Student: The target is DNA phosphorothioation-dependent restriction protein DptG.

Target sequence: MKNYTEKELLYKIENFRPENDDFTPLENLFNELYDNFLKKHTSNKAIVTLFKVLERFSEVSEPNVFWNIMYSLEDMDGFEQEYVNSLKRKASDITIMNLNALFNSNVTYVGNEKMEDLLDYIINNPNTSSSTVKYIKEEFVKIEEEKVKEEIELKEKTSDKNIKEKNKKWWELWK

Starting minibinder: FDAELQEQVVRDVQSPEIQEILERGRDFDSLVEVARIVVERHPDVTDEDQLVHSIRKALMEVGVQVDNRQVRQFIAAAR

Modelled complex:
Amino acid sequence: MKNYTEKELLYKIENFRPENDDFTPLENLFNELYDNFLKKHTSNKAIVTLFKVLERFSEVSEPNVFWNIMYSLEDMDGFEQEYVNSLKRKASDITIMNLNALFNSNVTYVGNEKMEDLLDYIINNPNTSSSTVKYIKEEFVKIEEEKVKEEIELKEKTSDKNIKEKNKKWWELWK
Amino acid sequence: FDAELQEQVVRDVQSPEIQEILERGRDFDSLVEVARIVVERHPDVTDEDQLVHSIRKALMEVGVQVDNRQVRQFIAAAR
Repeated sequence: MKNYTEKELLYKIENFRPENDDFTPLENLFNELYDNFLKKHTSNKAIVTLFKVLERFSEVSEPNVFWNIMYSLEDMDGFEQEYVNSLKRKASDITIMNLNALFNSNVTYVGNEKMEDLLDYIINNPNTSSSTVKYIKEEFVKIEEEKVKEEIELKEKTSDKNIKEKNKKWWELWK
Repeated sequence: FDAELQEQVVRDVQSPEIQEILERGRDFDSLVEVARIVVERHPDVTDEDQLVHSIRKALMEVGVQVDNRQVRQFIAAAR
């Protein structure tokens, strides 16, 4: 049995292309990489390679391996800078849905990047797919618009709602 | 990653018991209770990272948006 090095596994992952939308070979490669190397040590090369996998398959989110990759990346010390780099290069379904989870968890910065500036950058990036822009407008903006609507309704009816006040219209610049 | 475990945890979170908890609230104490039930149902799982990722995935599938840090906090408080 051949024991692949981390470098060999990363090379195979970089060159992976599915046949008939079969991502099982990618899952096997990632599990071997994770079990033998990434559980033990953070690897900057692995972080870069794995984010580029998410970018390469930017409109694919159903296979479990992509979520396993993203969640593993989030556990790696220092992942944030490459996460920002990846989002700025090409946001993917996985990286955007994970960003939504951080936003709902009241995360205001990813690395040194302010969340609202990052979202603005992504929406205005020509590499961002229309489906990703639609997702941002439907999921991130929906939360902020609901707060604004509730504020207006409370002025017309009654008010005892403890919701974050967002009169800043940072997301409205996307229109 | 153990795909069978991930599927079992998804089914656990979708069970009537856990769904009733989530309908009453999504606050810290409610999510700790969800984590406690899942941990008790899978006592043989020793890989903490795998358990965290499985619980997070299952919660996100029912519309509870959390990150890895929060799930670790729920599990720690549940124990």

Tutor: All structures and binding effects here are a model's predictions, not measurements.

Student: What does Val66Trp do in the binder?

Tutor: Computed binding goes up greatly, and this variant becomes the parent. In this loop, valine only grazes the target's Ala101 and Ser105, while the broad tryptophan ring rests against Asn104 and Ser105. The binder's Asp67 and Arg69 also gain hydrogen bonds with Ser105, so neighbouring residues may contribute.

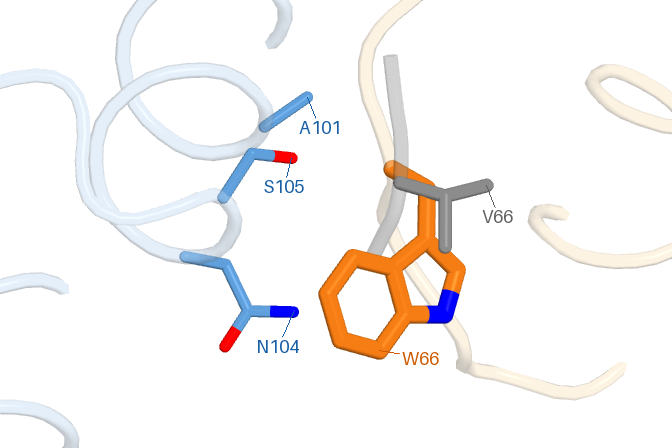
Val66Trp, with the old side chain gray, the new one orange, and target residues Ala101, Asn104 and Ser105 blue. The close-ups each come from a single predicted structure, whose polar contacts are dashed; only those that persist from model to model count as bonds in the text.

Student: What about Met60Asn + Asp67Thr?

Tutor: That is a much poorer predicted binder, so the parent stays. In helix 4, Met60 lies against the target's Trp67, which the shorter, polar asparagine hardly reaches. Loop residue Thr67 removes a negative charge near the target's Glu74 and touches Ala101, but gives up the hydrogen bond to Ser105. Either replacement could be responsible.

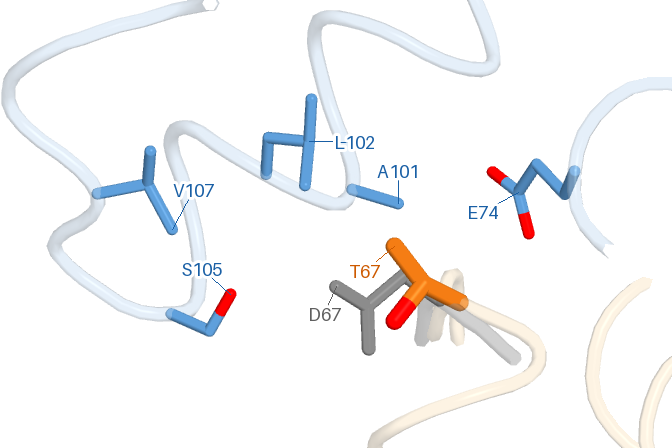
Asp67Thr near target residues Glu74, Ala101, Leu102 and Ser105.

Student: And Lys57His + Gln65Leu?

Tutor: This variant is predicted to bind better, and both replacements carry forward. Lys57 in helix 4 only leans on the target's Asn64, whereas histidine hydrogen-bonds to Asn64 and Tyr71 and nestles against Trp67 and Tyr71. In the loop, Leu65 keeps glutamine's contacts and adds the target's Met97 and Asn100. A polar ring beside aromatics and a nonpolar chain beside methionine both make sense, though their effects cannot be separated.

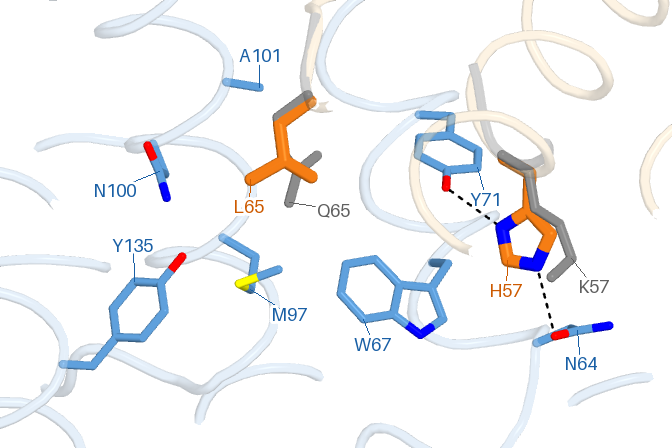
Lys57His + Gln65Leu with target residues Asn64, Trp67, Tyr71, Met97, Asn100 and Ala101.

Student: How does Ser30Ala + Asn68Gln fare?

Tutor: It is predicted to bind more weakly and is dropped. Position 30 in helix 3 makes no lasting target contact either way. The binder's Asn68, in helix 5, hydrogen-bonds to the target's Tyr71 backbone, to Asp75 and, through its own backbone, to Glu74. Glutamine keeps the first two bonds but loses Glu74, suggesting that even one extra carbon disturbs the fit, although Ala30 may also matter.

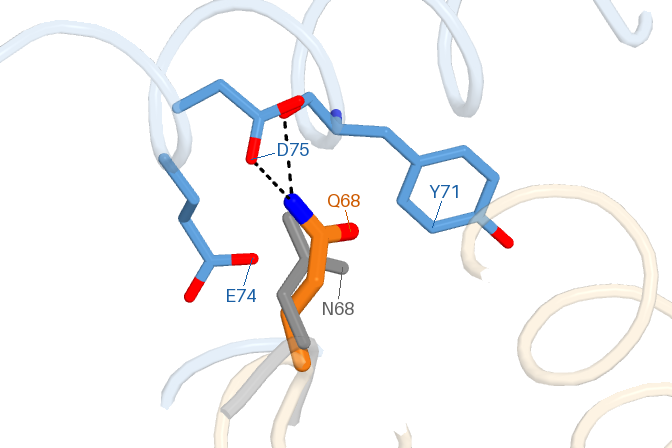
Asn68Gln beside target residues Tyr71, Glu74 and Asp75, with the parent overlaid on the variant's pose.

Student: What happens with Arg56Ser + His57Asn?

Tutor: By the model, it is far less likely to bind, and the parent stands. Arg56 in helix 4 lies on the target's Tyr71, forms a salt bridge with Glu74 and hydrogen-bonds to Asn98. Serine presumably cannot span these, and asparagine lacks the ring of His57. The variant has no reliable placement, so its contacts are unknown.

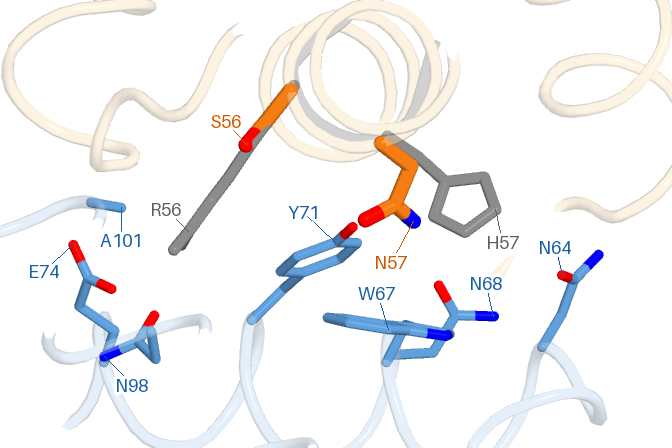
Arg56Ser + His57Asn laid onto the parent's pose, near target residues Asn64, Trp67, Tyr71, Glu74 and Asn98.

Student: What about the binder's Asn68Tyr alone?

Tutor: Computed binding goes down sharply, so asparagine stays. Tyrosine still touches the target's Glu74 but makes none of asparagine's hydrogen bonds. Its ring is probably too bulky for this polar site.

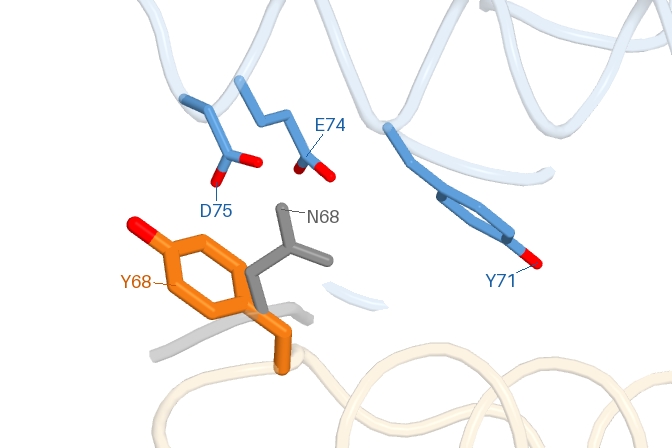
Asn68Tyr beside target residues Tyr71, Glu74 and Asp75.

Student: And Phe1Ser + Trp66Tyr + Arg72Asn?

Tutor: It is predicted to bind far worse and is set aside. In the parent, the N-terminal Phe1 sits against the target's Phe30, Tyr34 and Asn68, while Arg72 in helix 5 pairs with the target's Asp75. The variant removes that ring and that charge and shrinks the ring at 66. The model cannot place it with confidence, and no single replacement can be blamed.

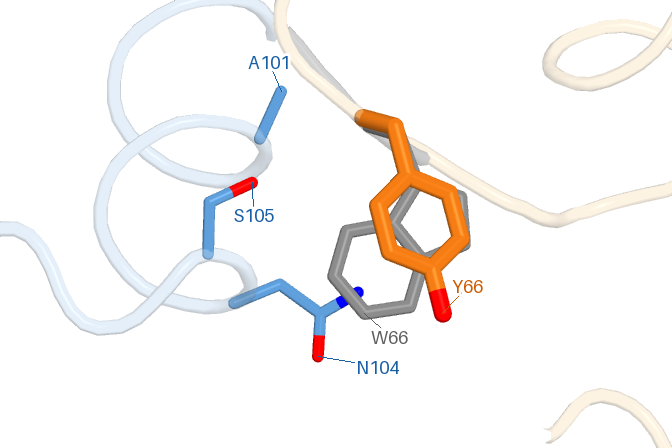
Trp66Tyr laid onto the parent's pose, near target residues Ala101, Asn104 and Ser105.

Student: How about Asp47Lys + Asn68Tyr?

Tutor: This is a much poorer predicted binder, and neither replacement is kept. Loop residue Asp47 forms a salt bridge with the target's Lys39, where lysine instead brings two positive charges together. Tyr68 again loses the hydrogen bonds to the target's Tyr71 and Asp75. Since it is harmful alone, the cost of the charge reversal is unclear.

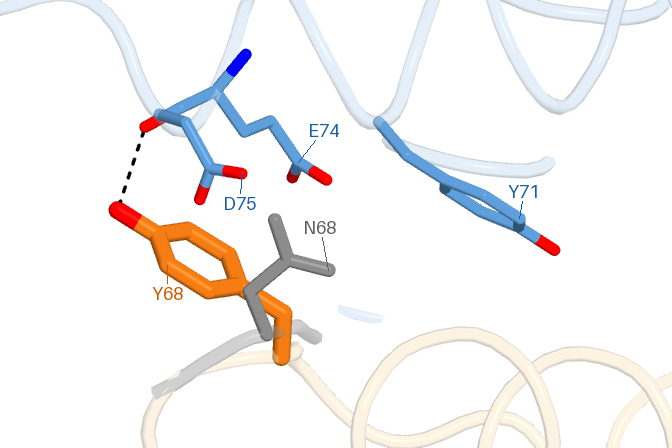
Asn68Tyr with target residues Tyr71, Glu74 and Asp75.

Student: What does Asn68Arg do?

Tutor: It is predicted to bind much more weakly, leaving the parent in place. Arginine gains salt bridges with the target's Glu74 and Asp75 but loses the bond to the Tyr71 backbone. Elsewhere, the binder's Asp47 parts from the target's Lys39. Fit seems to count for more here than complementary charge.

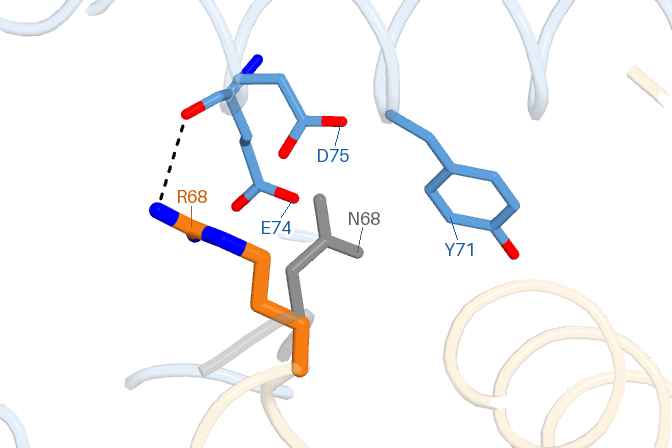
Asn68Arg beside target residues Tyr71, Glu74 and Asp75.

Student: And Gln6Leu + Asp67His + Asn68Leu?

Tutor: Computed binding falls steeply, and nothing carries forward. In the parent, Gln6 in helix 1 hydrogen-bonds to the target's Asn64 and Asn68, and the binder's Asp67 to the target's Ser105. Leucine side chains cannot supply the hydrogen bonds at 6 or 68, a plausible cause, but the variant's pose is too uncertain to tell.

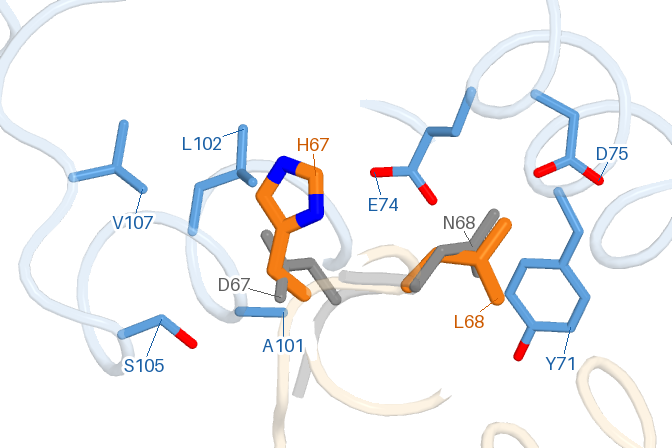
Asp67His + Asn68Leu near target residues Tyr71, Glu74, Asp75, Leu102 and Ser105.

Student: What about Asn68Phe?

Tutor: The model makes it far less likely to bind, so it is discarded. Phenylalanine rests on the target's Glu74 with none of asparagine's hydrogen bonds. Nonpolar bulk appears to be a poor substitute beside these acidic residues.

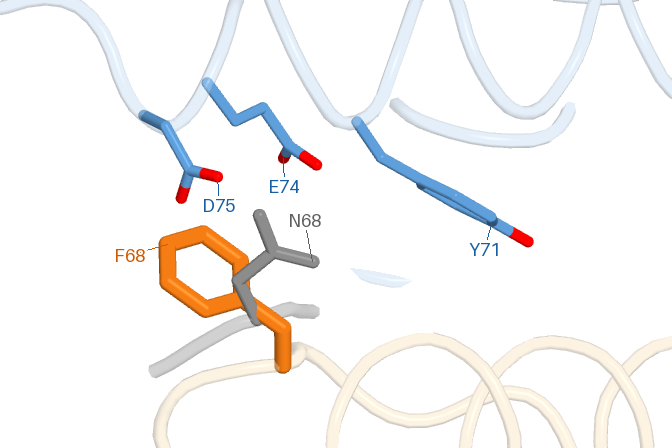
Asn68Phe beside target residues Tyr71, Glu74 and Asp75.

Student: How does Asp49Thr + Trp66Val + Asp67Thr do?

Tutor: It is predicted to bind more tightly and becomes the parent. Thr49 in helix 4 removes a negative charge near the target's Asp75. Thr67 removes another near the target's Glu74 and sits against Ala101 and Leu102. Position 66 returns to valine, giving up tryptophan's contacts with the target's Asn104 and Ser105. Reduced repulsion may outweigh that loss, but no replacement is isolated, and Asp67Thr also appears in the much poorer variant with Met60Asn.

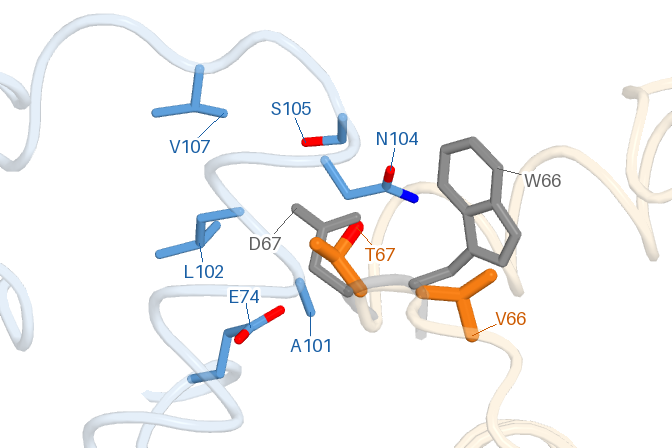
Trp66Val + Asp67Thr near target residues Glu74, Ala101, Leu102, Asn104 and Ser105.

Student: What about Gln6Tyr + Arg56Pro + Gln70Val?

Tutor: This variant is predicted to bind far worse and is not kept. Proline cannot reproduce arginine's bonds to the target's Glu74 and Asn98, and may distort helix 4. Gln6's hydrogen bond to the target's Asn68 is also at risk, as is the contact of Gln70, in helix 5, with the target's Ser105. With no dependable pose, these remain inferences.

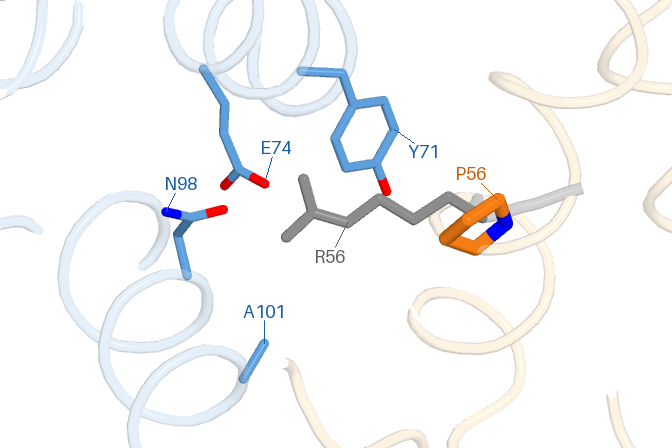
Arg56Pro laid onto the parent's pose, near target residues Tyr71, Glu74 and Asn98.

Student: And Arg56Ala + Leu65Asp?

Tutor: Computed binding goes down a long way, so the parent remains. Ala56 still touches the target's Tyr71 but loses Glu74 and Asn98. Asp65 gains hydrogen bonds to the target's Asn100 and Tyr135, yet loses the backbone bond to Asn104 and sets a charge against nonpolar Met97 and Ala101. Both replacements could contribute.

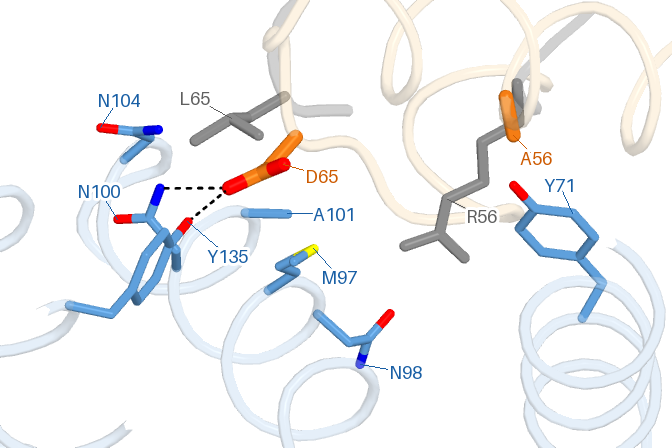
Arg56Ala + Leu65Asp with target residues Tyr71, Met97, Asn98, Asn100, Ala101 and Tyr135.

Student: What happens with Phe1Pro + Met60Phe + Asn68Tyr?

Tutor: It is a far poorer predicted binder and is dropped. Pro1 loses phenylalanine's contacts with the target's Asn31, Asp35 and Asn68. Phe60 meets the target's Met97 instead of Ala101. Tyr68 lies against the target's Met70, Tyr71 and Glu74 without hydrogen-bonding to Tyr71 or Asp75. The whole binder shifts, perhaps to accommodate the new rings.

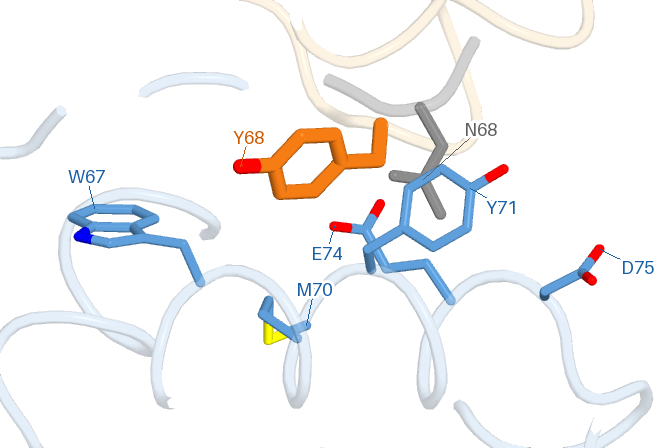
Asn68Tyr among target residues Trp67, Met70, Tyr71, Glu74 and Asp75.

Student: Which design is best overall?

Tutor: The current parent, a far better predicted binder than the start. It carries Asp49Thr + Lys57His + Gln65Leu + Asp67Thr, with valine back at 66.

Final sequence: FDAELQEQVVRDVQSPEIQEILERGRDFDSLVEVARIVVERHPDVTDETQLVHSIRHALMEVGVLVTNRQVRQFIAAAR

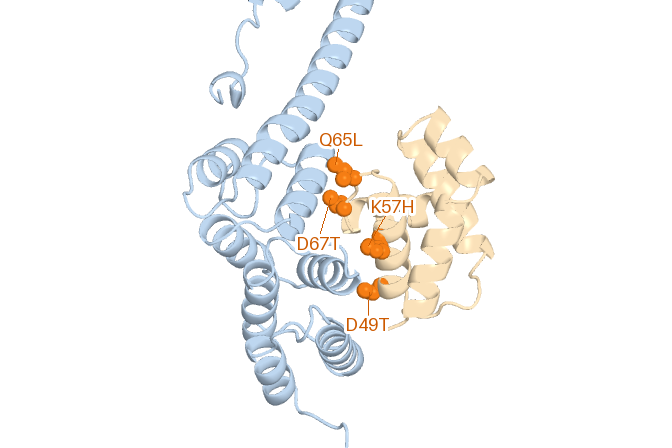
The final complex, with the target pale blue, the binder pale orange, and side chains that differ from the start as orange spheres.

Student: What does this target want from a binder?

Tutor: The predictions favor well-fitted polar contacts around the target's Tyr71, Glu74 and Asp75. These come from a compact asparagine at binder position 68, a long, positive arginine at 56 and histidine rings at 53 and 57, supported by Arg72. Near the target's Ala101, they favor nonpolar Met60 and Leu65. Tryptophan at 66 helps in the starting design, but the best one does without it. That design also keeps the aromatic Phe1, the hydrogen-bonding Gln6 and the salt-bridging Asp47, and has neutral threonines at 49 and 67.

The predictions argue against larger side chains at binder position 68, even a positive one. Less directly, since those replacements come in groups, they discourage removing Arg56, putting a charge at 65, or leaving acidic residues facing the target's Glu74 and Asp75.